Target, the bacterial CRISPR-associated exonuclease Cas4: MDPLPLSYINQFAYCPRRFWYMYVLGEMAENAHVLRGVLNHQRAHTPGQELTPAGTRVHRRVYVYSERLGLAGICDLVEEDSQGQLTPVEYKQGRQGKWNNDQVQLCAQALCLEEMTGQSIGHGYLFYFGSRRRVAVPFTPTLREQTQSLLQEMREVLARGEIPPHTSQRARCRGCSLAEICLPRETELLAAEVRPGPDKNR

Starting binder, a nanobody of 113 residues: QVQLVESGGGLVQPGRSLRLSCAASGYDIADDPIAWYRQAPGKQRELVASIFYKDLTIYADSVKGRFTISRDNGKNTVYLQMNSLKPEDTAVYYCNVGTVDYWGQGTQVTVSS

Predicted structure:
Amino acid sequence: MDPLPLSYINQFAYCPRRFWYMYVLGEMAENAHVLRGVLNHQRAHTPGQELTPAGTRVHRRVYVYSERLGLAGICDLVEEDSQGQLTPVEYKQGRQGKWNNDQVQLCAQALCLEEMTGQSIGHGYLFYFGSRRRVAVPFTPTLREQTQSLLQEMREVLARGEIPPHTSQRARCRGCSLAEICLPRETELLAAEVRPGPDKNR
Amino acid sequence: QVQLVESGGGLVQPGRSLRLSCAASGYDIADDPIAWYRQAPGKQRELVASIFYKDLTIYADSVKGRFTISRDNGKNTVYLQMNSLKPEDTAVYYCNVGTVDYWGQGTQVTVSS
Repeated sequence: MDPLPLSYINQFAYCPRRFWYMYVLGEMAENAHVLRGVLNHQRAHTPGQELTPAGTRVHRRVYVYSERLGLAGICDLVEEDSQGQLTPVEYKQGRQGKWNNDQVQLCAQALCLEEMTGQSIGHGYLFYFGSRRRVAVPFTPTLREQTQSLLQEMREVLARGEIPPHTSQRARCRGCSLAEICLPRETELLAAEVRPGPDKNR
Repeated sequence: QVQLVESGGGLVQPGRSLRLSCAASGYDIADDPIAWYRQAPGKQRELVASIFYKDLTIYADSVKGRFTISRDNGKNTVYLQMNSLKPEDTAVYYCNVGTVDYWGQGTQVTVSS
């Protein structure tokens, strides 16, 4: 079973069909192969680390996985306190912005870390370099359920073996690098004409 | 003070429709994960539908194809359109903002012939 990359959560939110093409066309398969190799190595080692002035340990680009959820990915940063408590931190460039699916991605990282370490992780942070602002994201029971429900839907889309519908937000198609492969308008028109009927070929 | 108010519940016959509303005040719900939950008598609260940033929506299997969650940011309100209602949809329905664990008071939906 190939794990889902954590980074694909926002691709799925953008468009389920784009997510499906990215996974099926091999980029996900290569990433999953590489991540599987890294996960086996990760189980034996702690990644590189440094101490902050407050004495917390900082682990950068931490590889994480969940067998239960079928996930793999990289956390930008994981803080470890003097008692070994881990806290994931996602770095954002620029100034403070509104939250997006980063809360879900951060929660998914925490679920991976909990499975890997056996500890409970109650919150993480989004850090905005532009504003130097650190925003706490509590991993509430409901955020955990919403996160797991989204991940399950992503796996079900892949398991169906069918091309999922494109986003109803067609404006997003203007910026999509896969528009020439996706062909959402043409696919809909062709499906509507599939009836054997009046002969147009003569 | 953050407040979530559900409305739109009622008694309806099987096969009918209802539209629930969750109006938020004191908090801007525009980009947060928002969900509808329901709790039937004697059962645990269960997740029914979620809406995420960029209006990504996820549904429980028992309601897929029948229920639609949507958001109107101008009214700071989330909706649950419930079509083809069944007796097993009978429950108190709650809305929730996941990242801050705020809940409304709930609205009763009863589907009975």

The site was largely helical, taking in the target's stretch from Thr140 to Glu156, the loop and helix from Lys98 to Val104, and Phe12, Ala13 and Arg172. The nanobody's CDR2 covered the hydrophobic part around target Leu150, while CDR3 lay near target Thr140 and Thr142. The framework also took part, with binder Tyr37 hydrogen bonding to target Glu145 and binder Lys64 forming salt bridges with target Glu153 and Glu156.

Residues are numbered sequentially along each chain, not by an antibody scheme. Every effect came from comparing the interfaces of predicted structures, so structures and outcomes alike were computed rather than measured.

The first candidate, G98A in CDR3, scored far below the starting design. The glycine backbone had hydrogen bonded to target Thr140, and with alanine there the nanobody could not be placed reliably. In this sequence background, the loop may have had trouble accommodating even a methyl group.

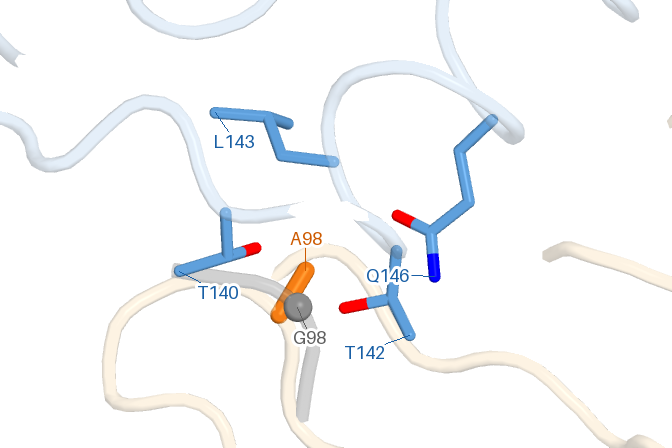
G98A overlaid on the parent's pose, with the old residue in gray, the new one in orange, and target Thr140, Thr142, Leu143 and Gln146 in blue. These views use one predicted model apiece and draw its polar contacts as dashes; a bond that most other predictions lack is treated as absent in the text.

With L56K in CDR2, predicted binding was greatly reduced. The leucine had rested against target Phe12, Ala13 and Leu150, and the lysine variant had no well-defined binding mode. Burying a charge in that nonpolar patch was probably too costly.

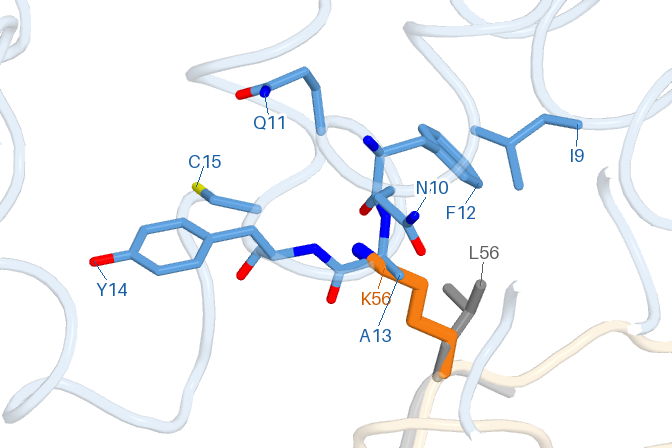
L56K on the parent's pose, beside target residues Ile9 through Cys15.

K54G, also in CDR2, made the modelled interaction stronger. The lysine had lain against target Arg172 while hydrogen bonding to it through the backbone. Glycine kept the bond and shed the side chain, plausibly relieving repulsion between two positive charges. This candidate became the parent sequence.

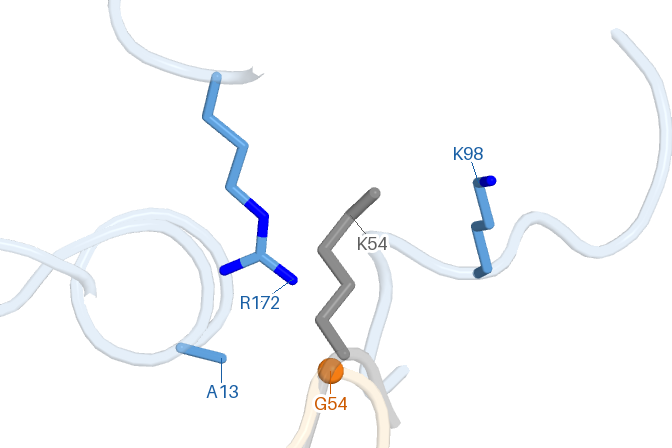
K54G with target Ala13, Lys98 and Arg172.

The combination D31E+F52L+I58T+N96S, spread over all three CDRs, scored far below the parent sequence. Binder Phe52 had sat against target Val104, Gln146 and Leu150, and binder Ile58 against target Ser149 and Glu153. Binder Asn96 had hydrogen bonded to target Thr142, whereas binder Asp31 only grazed target Gln103. No dependable complex emerged. Thinner hydrophobic packing and a shorter polar side chain could both have mattered, but the mutations could not be separated.

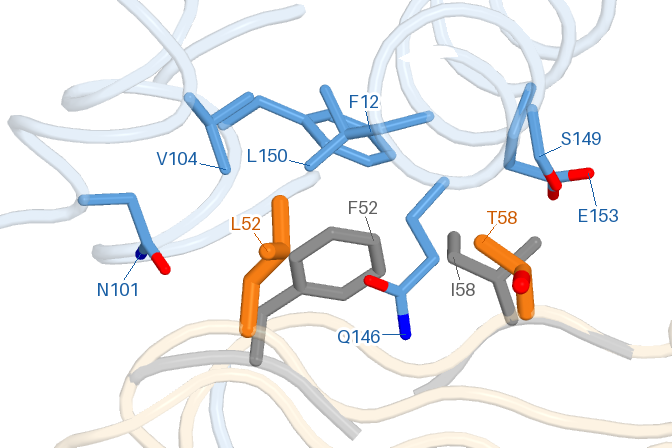
F52L and I58T on the parent's pose, with target residues including Val104, Gln146, Ser149, Leu150 and Glu153.

S50N+N96Y+G98R+T99W, one mutation in CDR2 and three in CDR3, made the modelled interaction much weaker. In the parent, binder Asn96 and the Gly98 backbone had hydrogen bonded to target Thr142, the glycine also bonding to target Thr140. Binder Thr99 had leaned on target Gln103, and binder Ser50 had just reached target Gln146. The candidate found no settled position, perhaps because three bulky side chains crowded a closely fitted loop.

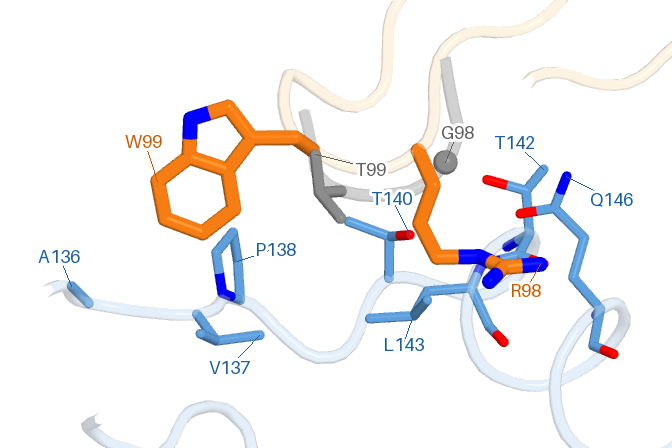
G98R and T99W on the parent's pose, near target Pro138, Thr140, Thr142 and Leu143.

P33K in CDR1 sharply reduced predicted binding. The proline had made only glancing contact with target Val104, Leu143 and Gln146, yet the variant could not be docked with any certainty. Those light contacts hardly explained so large a loss. Proline may have shaped the loop, or lysine may have been ill suited to such hydrophobic neighbors.

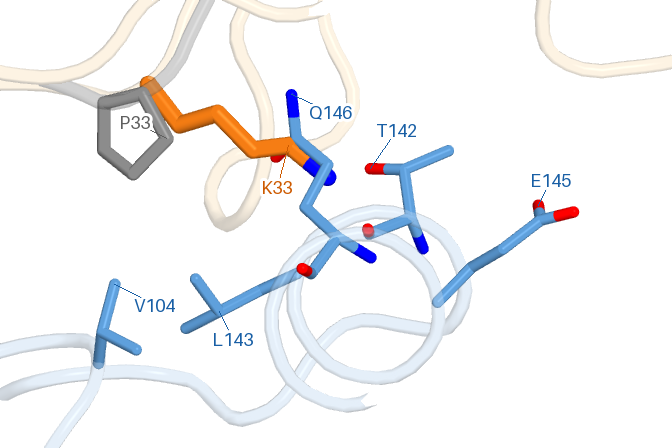
P33K on the parent's pose, facing target Val104, Leu143 and Gln146.

The CDR2 mutation I58V scored above the parent sequence and was carried forward. In that parent, isoleucine had contacted target Ser149 and Glu153, and valine kept both while also meeting target Leu150. The smaller side chain, still branched and nonpolar, seemed to sit more comfortably against the helix.

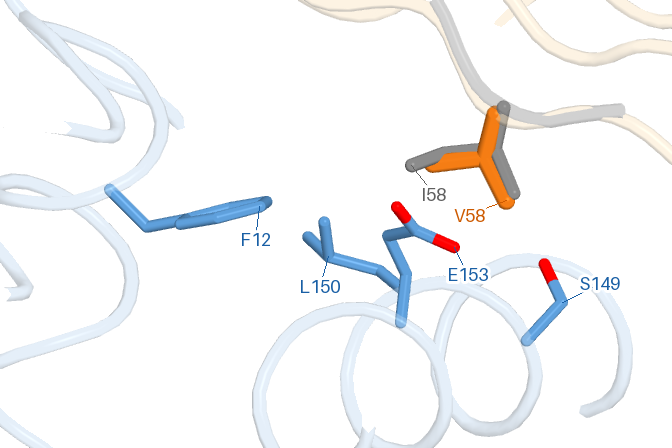
I58V with target Phe12, Ser149, Leu150 and Glu153.

After D101T in CDR3, the modelled interaction became much weaker. The aspartate had rested on target Thr140, and the threonine variant gave no trustworthy arrangement. That contact did not account for the result, though a beta-branched residue might have disturbed the loop.

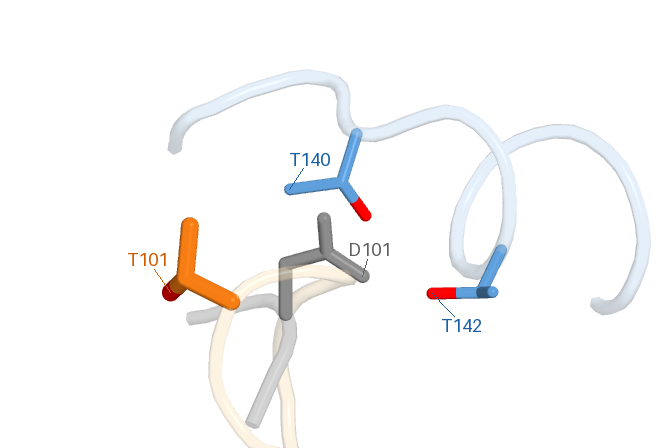
D101T on the parent's pose, next to target Thr140 and Thr142.

The next candidate, I34M+Y53F+G98A+T99V, improved predicted binding and became the parent sequence. In CDR2, Phe53 kept the tyrosine's backbone hydrogen bond to target Asn101 and extended its packing from target Asn100 to the whole Lys98 to Asn101 loop. In CDR3, Ala98 hydrogen bonded through its backbone to target Thr140 and Thr142 and touched target Leu143. Binder Val99 stayed on target Gln103 but gave up the threonine's contact with Leu143. Met34 in CDR1, like the isoleucine before it, only brushed target Gln146, which nevertheless gained hydrogen bonds from binder Tyr37 and Asn96 and a contact with binder Leu47.

G98A alone had been very damaging, so its effect evidently depended on the surrounding sequence. Perhaps the change at binder position 99 left room for alanine beside target Leu143, but no single mutation could be credited.

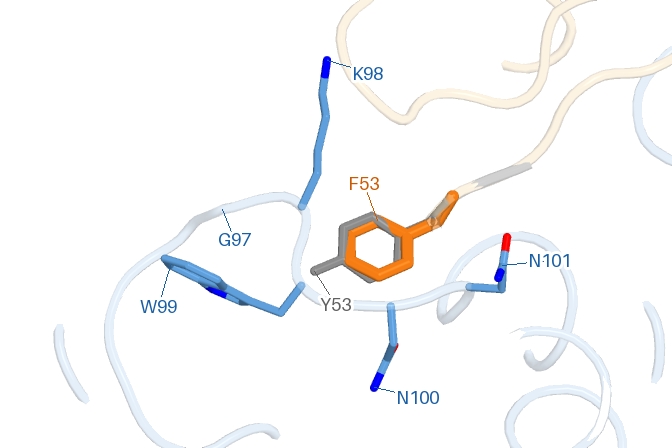
Y53F against target residues Gly97 through Asn101.

Y27E+F53L+V58N+V99Y, touching each CDR, scored far below the new parent sequence. The nanobody adopted a different pose, in which binder residues 53 and 58 left their usual loop and helix for a faint contact with target Ile74 and packing against target Gln93, respectively. Binder Glu27, replacing a tyrosine with no consistent partner, formed a salt bridge with target Arg60 but lay near the like-charged target Glu50. Binder Tyr99 hydrogen bonded to the same arginine and lay against target Leu77. These contacts apparently did not make up for the ones abandoned.

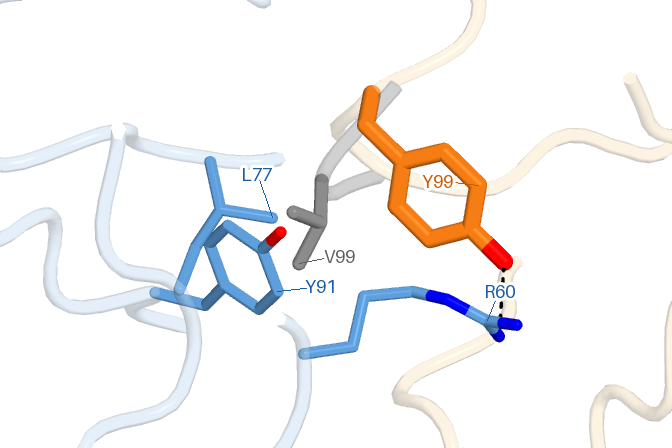
V99Y with target Arg60, Leu77 and Tyr91, the parent overlaid on the candidate's pose.

F53G in CDR2 left predicted binding essentially unchanged, and the parent sequence kept its phenylalanine. The ring's packing along target Lys98 to Asn101 disappeared, but the backbone bond to Asn101 survived, and binder Gly54 gained a main-chain hydrogen bond with the backbone of target Lys98. Either the ring had contributed little, or the new bond offset its loss.

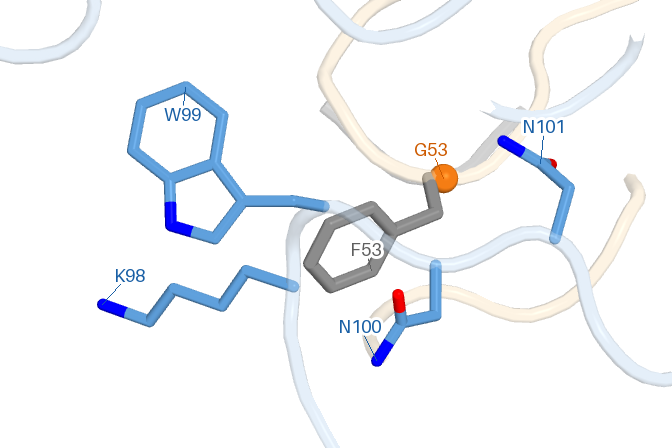
F53G with target Lys98, Trp99, Asn100 and Asn101.

A98D in CDR3 greatly weakened the modelled interaction. Alanine had nestled against target Leu143 with its backbone bonded to target Thr140 and Thr142, and the aspartate variant had no clear placement. A carboxylate was probably too large and too hard to desolvate in so close a fit.

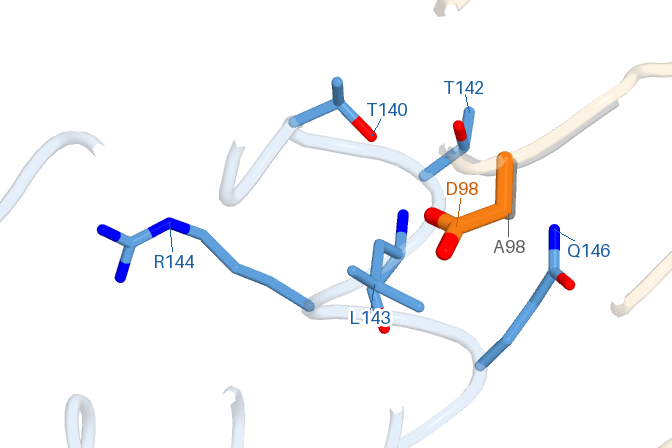
A98D on the parent's pose, among target Thr140, Thr142, Leu143, Arg144 and Gln146.

For Y27P+D31N+D32L+V97L, three mutations in CDR1 and one in CDR3, predicted binding was severely reduced. Binder Asp32 had hydrogen bonded to target Gln103, which a leucine side chain cannot do. Binder Asp31 and Val97 had only skimmed target Lys98 and Thr142, respectively, and binder Tyr27 had no lasting contact. With no convincing complex to inspect, the lost bond was only one suspect, alongside a loop reshaped by proline.

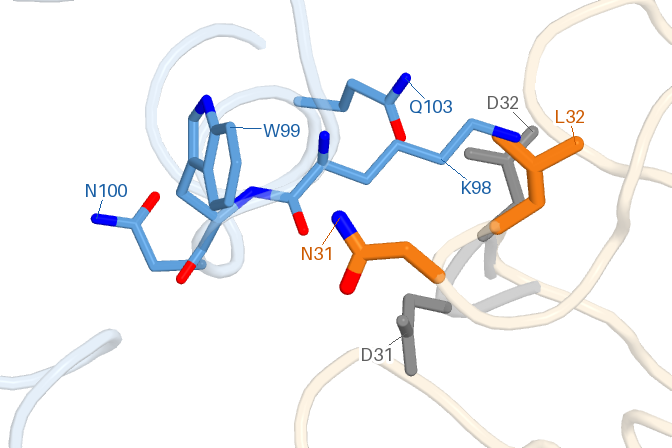
D31N and D32L on the parent's pose, with target Lys98, Trp99, Asn100 and Gln103.

On its own, V58N in CDR2 scored far below the parent sequence. Valine had fitted against target Ser149, Leu150 and Glu153, whereas asparagine left the nanobody's position uncertain. The two are similar in size, which suggested that this spot needed a nonpolar surface of the kind valine and isoleucine had supplied.

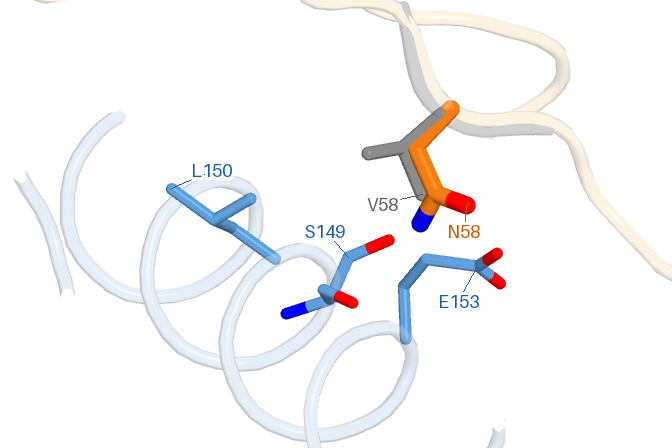
V58N on the parent's pose, beside target Ser149, Leu150 and Glu153.

With A35S+F53L+G54Y+A98K, involving all three CDRs, the modelled interaction was far weaker. Binder Ala35 had touched target Gln146, binder Phe53 had covered the target's Lys98 to Asn101 loop, and the backbone of binder Gly54 had bonded to target Gln169. No reliable pose remained. Lysine at binder position 98 would have put a charge beside target Leu143, as aspartate would have, and tyrosine restored bulk at position 54, but the cause was not isolated.

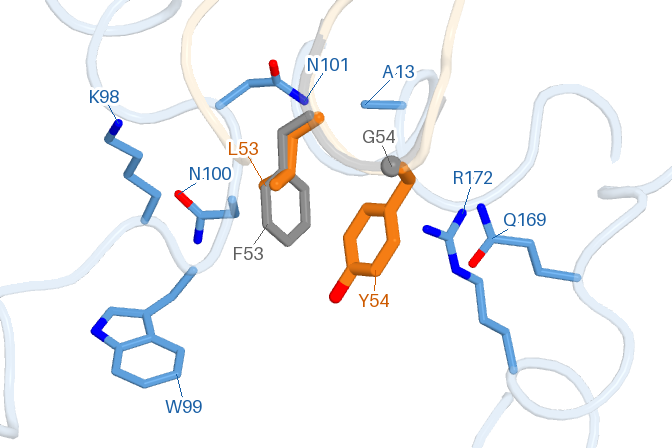
G54Y and F53L on the parent's pose, with target Ala13, Lys98 through Asn101, Gln169 and Arg172.

The best design overall carried I34M+Y53F+K54G+I58V+G98A+T99V. It scored far above the starting nanobody, and its interface was predicted with confidence.

Its sequence: QVQLVESGGGLVQPGRSLRLSCAASGYDIADDPMAWYRQAPGKQRELVASIFFGDLTVYADSVKGRFTISRDNGKNTVYLQMNSLKPEDTAVYYCNVAVVDYWGQGTQVTVSS

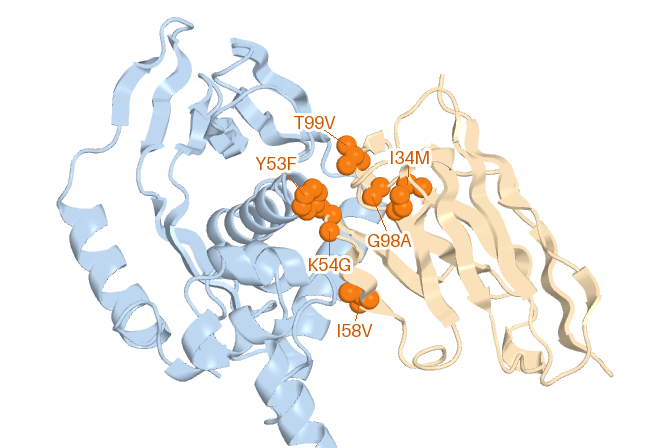
The whole final complex, with the target in pale blue, the binder in pale orange and the side chains that differ from the start as orange spheres.

Taken together, the predictions favored a binder with a nonpolar CDR2 face, placing Phe52, Leu56 and a compact Val58 around target Leu150. Binder positions 53 and 54 appeared to work largely through backbone hydrogen bonds, with the ring at 53 dispensable and glycine preferred to lysine at 54. In CDR3, the favored arrangement set Asn96, a small residue at 98 and Asp101 against target Thr140 to Leu143, with alanine at 98 accepted only in company with other mutations. Binder Asp32, Tyr37 and Lys64 supplied polar contacts, though none was tested alone. The predictions argued against a charge at binder position 56 or 98, a polar side chain at 58, lysine in place of Pro33 and threonine in place of Asp101, and against crowding CDR3 with several bulky residues at once.